Engineer: Which surface of the target does this nanobody cover? The target is an HTH cro/C1-type domain-containing protein from Alicyclobacillaceae.

Target sequence: MIKMHLSKLLGEKRMTQTRLAQLAGVRPSTVNVFYHETIKRLDVDMLDAICRVLQCQPGDLLEYVEDDSGTLG

Starting nanobody: QVQLVESGGGLVQPGGSLRLSCVASGFTDDDYMMNWFRQAPGKEREFVAGVYEDNSDTYYADSVKGRFTVSRDDAKNTVYLQMNSLKPEDTGVYYCKRRDEDELRSLWGQGTQVTVSS

Folding the sequences together gives this model.
Amino acid sequence: MIKMHLSKLLGEKRMTQTRLAQLAGVRPSTVNVFYHETIKRLDVDMLDAICRVLQCQPGDLLEYVEDDSGTLG
Amino acid sequence: QVQLVESGGGLVQPGGSLRLSCVASGFTDDDYMMNWFRQAPGKEREFVAGVYEDNSDTYYADSVKGRFTVSRDDAKNTVYLQMNSLKPEDTGVYYCKRRDEDELRSLWGQGTQVTVSS
């Protein structure tokens, strides 16, 4: 599964979802679904904008984690 | 082909006003947001103002709040930035950015120079 760490990074930076959306030039609703790990499509332009604002790497936002070793879909 | 063209920049004295325009062409849908960014010499590009769904859905950087007004006119495919009470620190190249959420892409204009000096 893909873990998404936006909530962790916003907490570390003490930044609100609304402020990130403004600074990155993306919709607040898009930031919200990314924050809650329900976003289905990401693009490089959005990742670039968010990484610039948060001063982070894409790998800080996205992590592949193997599902529980016995969980097969 | 899709294109964004900024205009309306120029040289103005402190306390003056300018109105920037960003004209979009070649786009086929109206589900988008537009943001203004600016870049001063030797600095990173920074957010200035944005408009999302309509003219009641606007956002501003703290440094311009109360002085700048962003608006959109979808009939003309144009977004405006009204800049009042301009200060020397407002100097820079102003870019419009269009974000098309359905297409998952962003596009930048080429920029228009704003210079505020006496």
């Amino acid at each position: 599964m893909i873990k998404m760490h936006l909530s962790k990074l916003l907490g570390e930076k003490r930044m609100t979802q609304t402020r990130l959306a403004q600074l990155a030039g993306v919709r607040p609703s898009t930031v919200n679904v990314f924050y809650h790990e329900t976003i289905k499509r990401l693009d490089v332009d959005m990742l670039d904008a968010i990484c610039r604002v948060l001063q982070c790497q894409p790998g800080d936002l996205l992590e592949y984690v193997e599902d529980d070793s016995g969980t097969l879909g | 082909q899709v294109q964004l063209v900024e205009s309306g920049g120029g040289l103005v004295q402190p306390g003056g006003s300018l109105r920037l325009s960003c004209v979009a062409s070649g786009f086929t849908d109206d589900d988008y947001m537009m943001n203004w960014f600016r870049q001063a010499p030797g600095k990173e590009r920074e957010f200035v103002a944005g408009v999302y769904e309509d003219n009641s859905d606007t956002y501003y950087a703290d440094s311009v709040k109360g002085r700048f007004t962003v608006s959109r006119d979808d009939a003309k495919n144009t977004v405006y930035l009204q800049m009042n009470s301009l200060k020397p620190e407002d100097t820079g190249v102003y870019y419009c950015k269009r974000r098309d959420e359905d297409e998952l892409r962003s596009l930048w204009g080429q920029g228009t120079q704003v210079t505020v000096s006496s």

Analyst: It covers a helix end and the adjoining loop, around target Gln22 to Pro28, and a charged patch of Arg41, Asp43 and Asp45. Numbering is sequential along each chain, not by an antibody scheme. All structures and binding outcomes here are computed, not measured.

Engineer: Taking that nanobody as the parent sequence, what do Asp54 to Gly and Leu104 to Ala do?

Analyst: The candidate is computed to be unfavorable. Leu104 in CDR3 rests against target Arg41 and Asp43, while Asp54 in CDR2 has no lasting contact. No reliable binding arrangement emerges afterward. Alanine may be too short, but either mutation could be responsible.

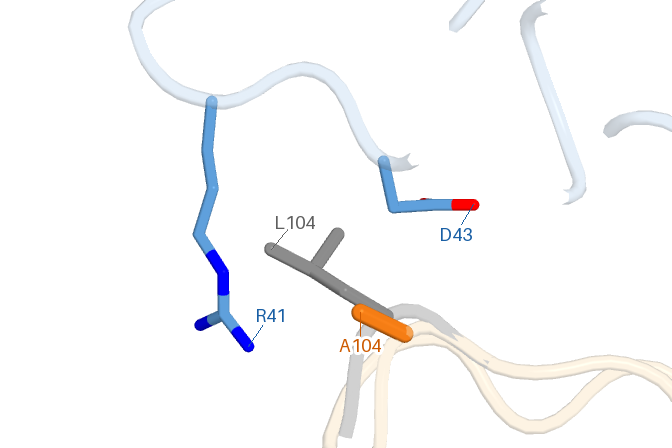
Leu104 to Ala beside target Arg41 and Asp43, with the old side chain gray, the new one orange and target residues blue. Dashes in these pictures mark polar contacts in a single prediction; some don't hold up in repeat predictions, and the text doesn't count them.

Engineer: And Asp54 to Gly with Glu103 to Leu?

Analyst: That pair is also computed to be unfavorable. Neither original residue steadily touches the target, so the contacts don't explain why this candidate's placement becomes uncertain.

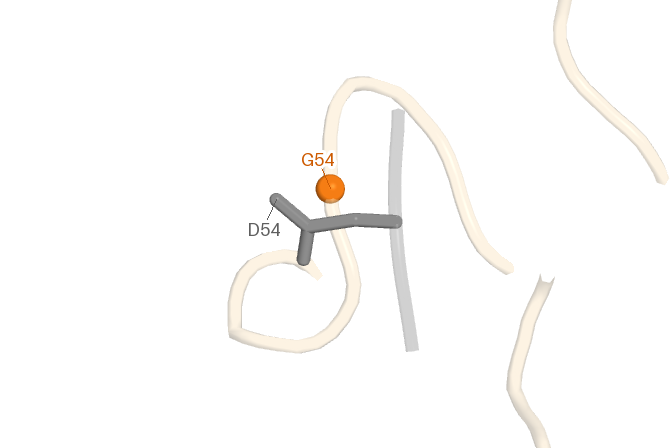
Asp54 to Gly, with no target residue near enough to draw.

Engineer: What about Arg99 to Tyr with Asp102 to Glu?

Analyst: The computed effect is unfavorable. In CDR3, Arg99 forms a salt bridge with target Asp43, and Asp102 only grazes target Arg41. The candidate has no dependable placement, perhaps because tyrosine lacks the positive charge.

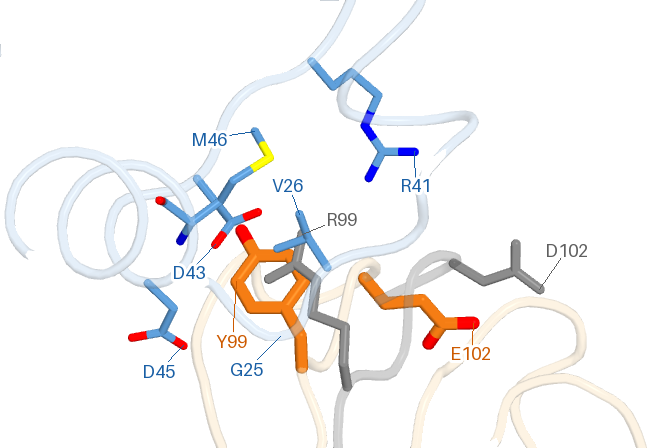
Arg99 to Tyr and Asp102 to Glu, overlaid on the parent's pose near target Arg41 and Asp43.

Engineer: And Arg99 to Tyr alone?

Analyst: By itself it is computed to be unfavorable, again without a clear binding mode. That supports a role for the charge pairing with target Asp43.

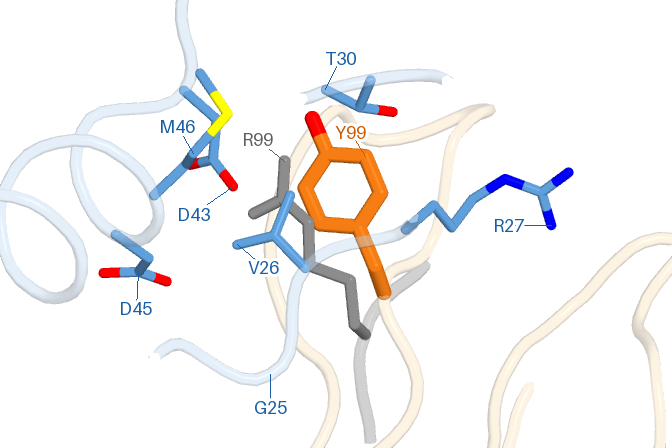
Arg99 to Tyr near target Val26, Asp43 and Asp45.

Engineer: How do Met33 to Ile and Ser56 to Gly fare?

Analyst: They are computed to be strongly favorable, and both enter the parent sequence. Ile33 in CDR1 lies against target Gly25, Val26 and Arg27, as methionine does, while position 56 has no steady contact either way. Binder Tyr60 gains a backbone hydrogen bond to target Arg19, and binder Phe47 loses contact with target Gln22. The stiffer, branched isoleucine may seat better on the loop, though this candidate cannot separate the mutations.

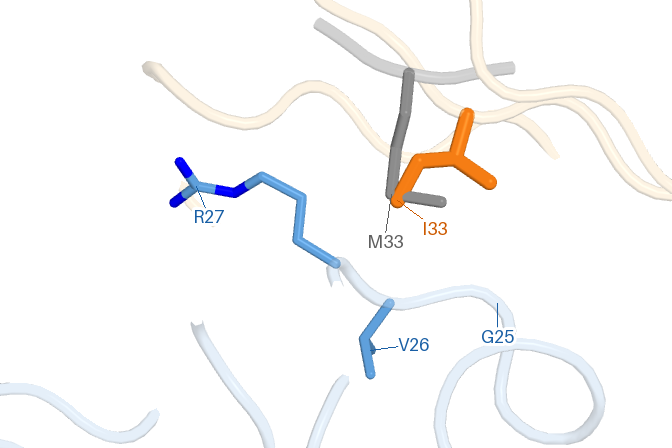
Met33 to Ile beside target Gly25, Val26 and Arg27.

Engineer: What of Arg105 to Asn with Ser106 to His?

Analyst: Together they are computed to be strongly unfavorable. Binder Arg105 only brushes target Asp45, but Ser106 sits against it and bonds to it through the backbone. The candidate cannot be placed reliably. Histidine may crowd the site, or losing a positive charge near the aspartate may matter.

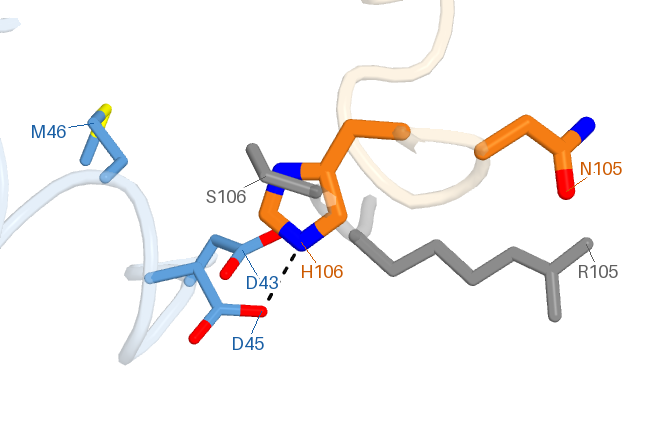
Arg105 to Asn and Ser106 to His near target Asp43, Asp45 and Met46.

Engineer: And Glu53 to Thr?

Analyst: This mutation is computed to be favorable and joins the parent sequence. Neither side chain has a steady target contact, so the effect is probably indirect. Elsewhere, binder Tyr52 gains a hydrogen bond to the backbone of target Ala21, Glu101 meets target Thr30, and Asp102 forms a salt bridge with target Arg27.

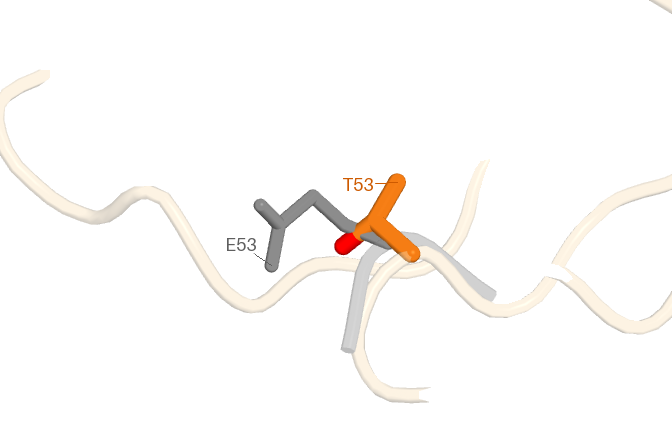
Glu53 to Thr, with no target residue within drawing range.

Engineer: What happens with Asp31 to Asn and Tyr52 to Leu?

Analyst: The computed result is strongly unfavorable. Position 31 trades its salt bridge with target Arg27 for a hydrogen bond. Leu52 still touches target Pro28 but loses tyrosine's hydrogen bonds to the backbone of Ala21, Gln22 and Val26. Contacts with target Arg19, Gly25 and Thr30 also go, and a new salt bridge from binder Asp54 to Arg27 evidently doesn't compensate.

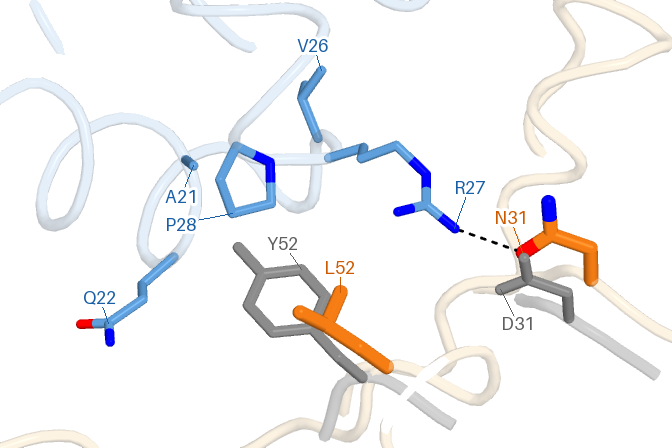
Asp31 to Asn and Tyr52 to Leu near target Ala21, Gln22, Arg27 and Pro28.

Engineer: How about Tyr59 to Phe with Glu101 to Ser?

Analyst: That candidate is computed to be highly unfavorable. Phe59 keeps the contact with target Gln22. Glu101 hydrogen-bonds to target Thr30 and the Arg27 backbone, whereas the shorter serine hardly reaches Arg27. Binder Asn35 also loses its bond to the Gln22 backbone, and binder Asp54 replaces Asp102 in pairing with Arg27.

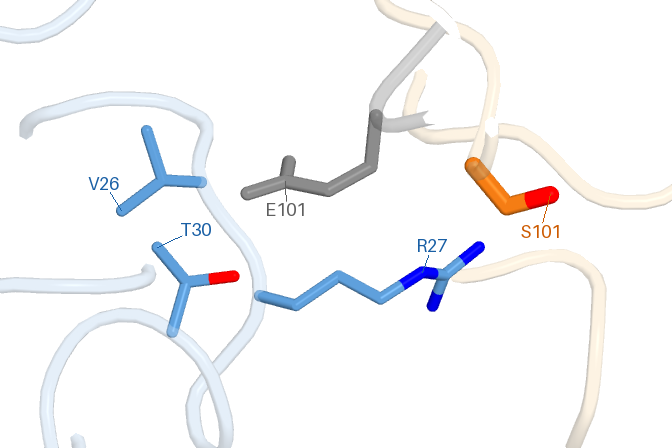
Glu101 to Ser beside target Val26, Arg27 and Thr30.

Engineer: And Tyr59 to Phe alone?

Analyst: It is computed to be unfavorable, though less so than the pair, suggesting that Ser101 adds its own cost. The ring still meets target Gln22, but binder Asp102 loses its salt bridge to target Arg27. The local contacts don't show why the hydroxyl matters.

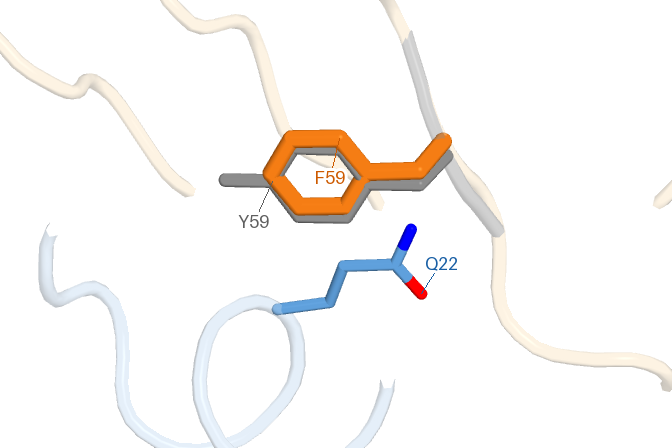
Tyr59 to Phe beside target Gln22.

Engineer: What do Tyr59 to Trp and Arg99 to Thr give?

Analyst: A strongly unfavorable prediction, with no trustworthy placement. Threonine lacks the reach and charge that Arg99 brings to target Val26 and Asp43, and tryptophan may be too bulky beside target Gln22. Either could contribute.

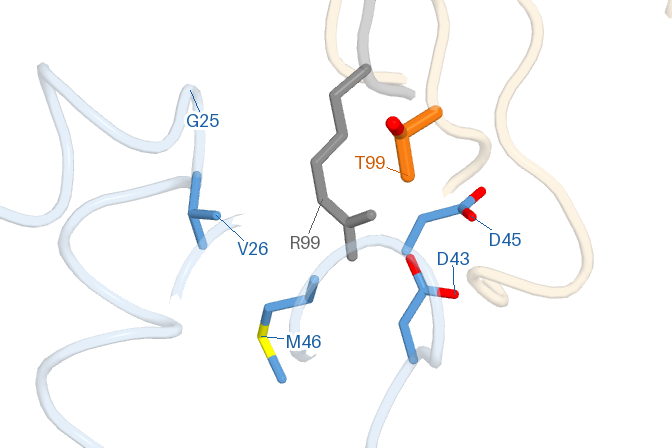
Arg99 to Thr near target Val26 and Asp43.

Engineer: And Arg99 to Lys?

Analyst: Lysine is computed to be strongly unfavorable. It keeps the salt bridge to target Asp43 but loses the packing against Val26. Binder Asn35 and Glu101 lose their hydrogen bonds, although new salt bridges form to target Arg19 and Arg27. Charge alone seems insufficient here, and arginine's broad, flat tip may matter too.

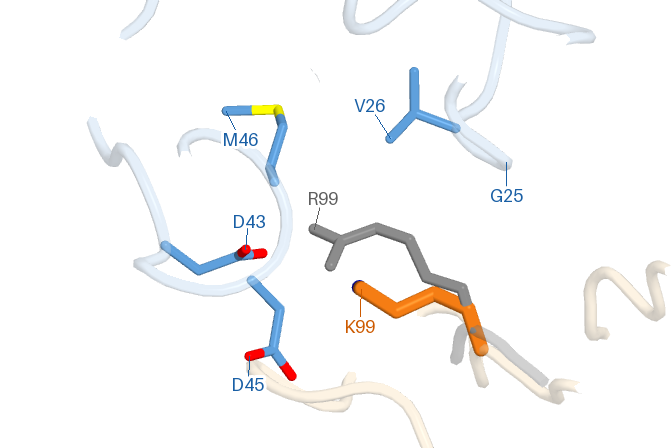
Arg99 to Lys near target Val26 and Asp43.

Engineer: What does Tyr52 to Leu do alone?

Analyst: Its computed effect is strongly unfavorable, even with binder Asp31 intact. Leucine keeps the contact with target Pro28 but has no hydroxyl to offer the target backbone. Binder Tyr60 and Asp102 also lose their links to target Arg19 and Arg27, respectively.

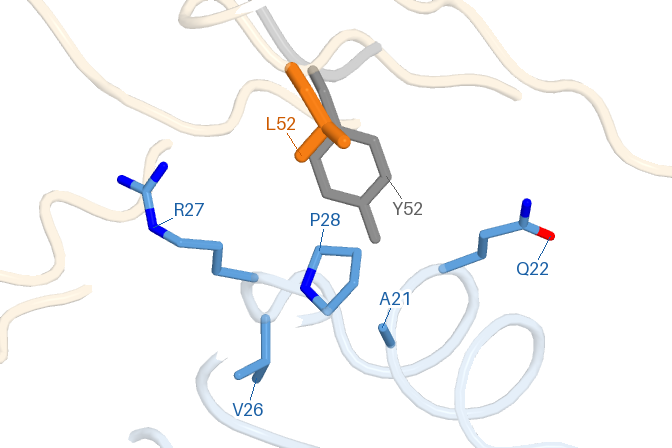
Tyr52 to Leu near target Ala21, Gln22, Val26 and Pro28.

Engineer: And Ile33 to Arg together with Tyr52 to Leu?

Analyst: The combination is computed to be highly unfavorable, with no settled binding mode. Arginine would put a long, positive side chain where Ile33 fits beside target Arg27. However, Leu52 is already costly, so arginine's share is unknown.

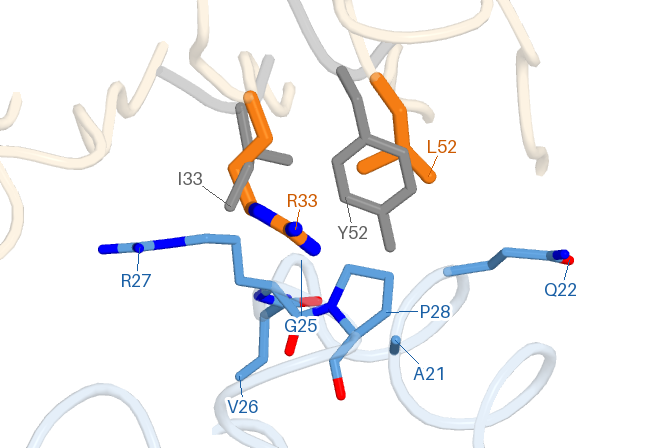
Ile33 to Arg and Tyr52 to Leu near target Gly25, Val26, Arg27 and Pro28.

Engineer: How does Tyr52 to Gln fare?

Analyst: It too is computed to be strongly unfavorable, and the complex is poorly defined. Glutamine can form hydrogen bonds, so polarity alone appears inadequate. Tyrosine's ring probably both covers target Pro28 and aims the hydroxyl at the backbone.

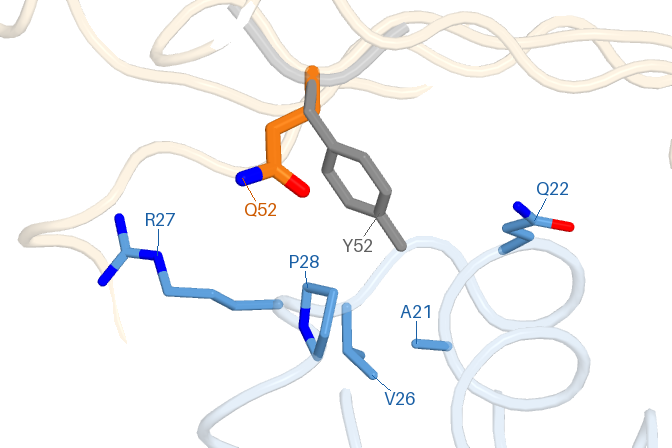
Tyr52 to Gln, overlaid on the parent's pose near target Ala21, Gln22, Val26 and Pro28.

Engineer: What about Tyr59 to Thr?

Analyst: The prediction is strongly unfavorable, with no reliable placement. Threonine is probably too small to replace the ring against target Gln22, which fits the milder penalty for phenylalanine.

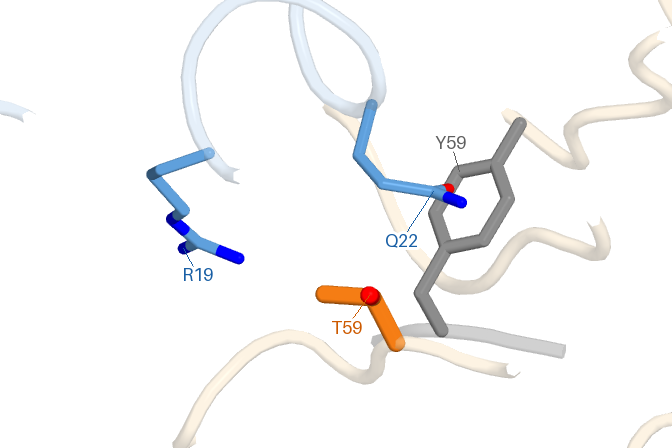
Tyr59 to Thr near target Arg19 and Gln22.

Engineer: And Ile33 to Met?

Analyst: This reversal is computed to be strongly unfavorable. Methionine still covers target Gly25, Val26 and Arg27, but binder Tyr52 loses its hydrogen bonds to the target backbone. Since Gly56 remains, this isolates a benefit of isoleucine, which may help position the tyrosine.

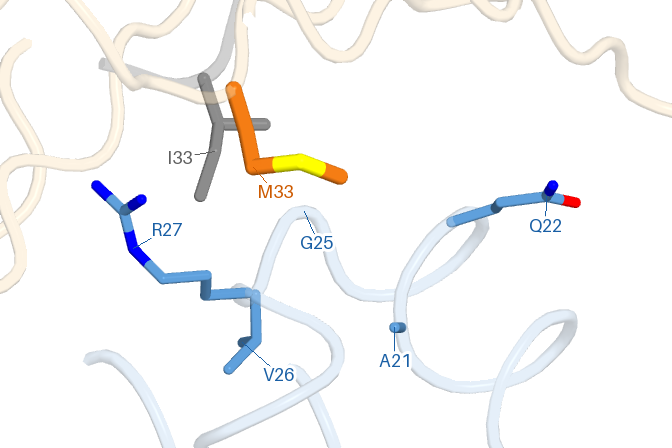
Ile33 to Met beside target Gly25, Val26 and Arg27.

Engineer: What does Ile33 to Gln do?

Analyst: Glutamine is computed to be highly unfavorable, leaving the binding arrangement uncertain. A flexible, polar side chain presumably fits the target's Gly25 to Arg27 loop less well than compact, nonpolar isoleucine.

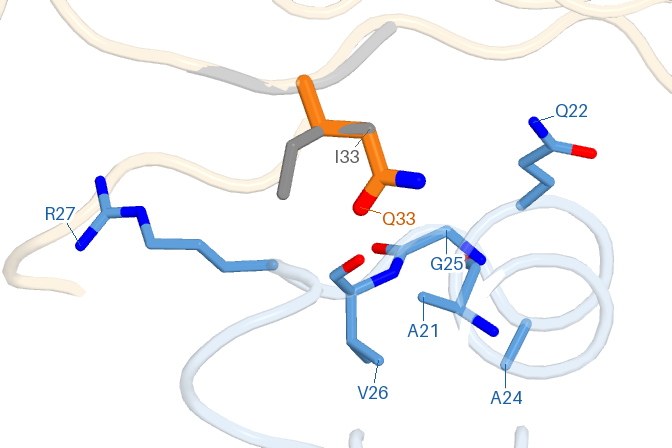
Ile33 to Gln, overlaid on the parent's pose near target Gly25, Val26 and Arg27.

Engineer: Which candidate is best overall?

Analyst: The one carrying Met33 to Ile, Glu53 to Thr and Ser56 to Gly. It is computed to be far more favorable than the start, with moderate confidence in its predicted interface.

Final sequence: QVQLVESGGGLVQPGGSLRLSCVASGFTDDDYIMNWFRQAPGKEREFVAGVYTDNGDTYYADSVKGRFTVSRDDAKNTVYLQMNSLKPEDTGVYYCKRRDEDELRSLWGQGTQVTVSS

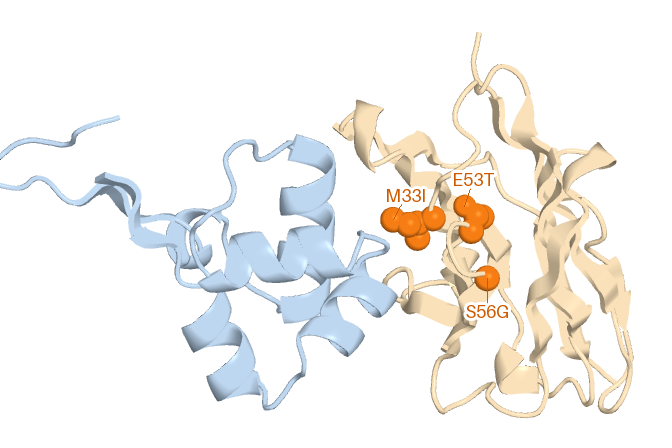
The final complex, with the target pale blue, the binder pale orange and the changed side chains at positions 33, 53 and 56 as orange spheres.

Engineer: So what does this target want from a binder?

Analyst: The predictions favor close packing and hydrogen bonds to its exposed backbone around the helix end and loop. That means branched, nonpolar Ile33 on the loop, Tyr52 with both ring and hydroxyl, and Tyr59 against target Gln22. They favor Arg99 spanning target Val26 and Asp43, and probably the long, acidic Glu101 reaching target Arg27 and Thr30.

In the modelled interface, binder Asp31 and Asp102 also pair with target Arg27, while Leu104 and Ser106 cover the charged patch, though no candidate isolates their contributions. Away from direct contact, threonine is preferred to glutamate at binder position 53.

The predictions argue against flexible side chains at 33, replacing either tyrosine, and treating lysine as equivalent to arginine at 99. Extra salt bridges elsewhere do not appear to make up for lost packing and hydrogen bonds.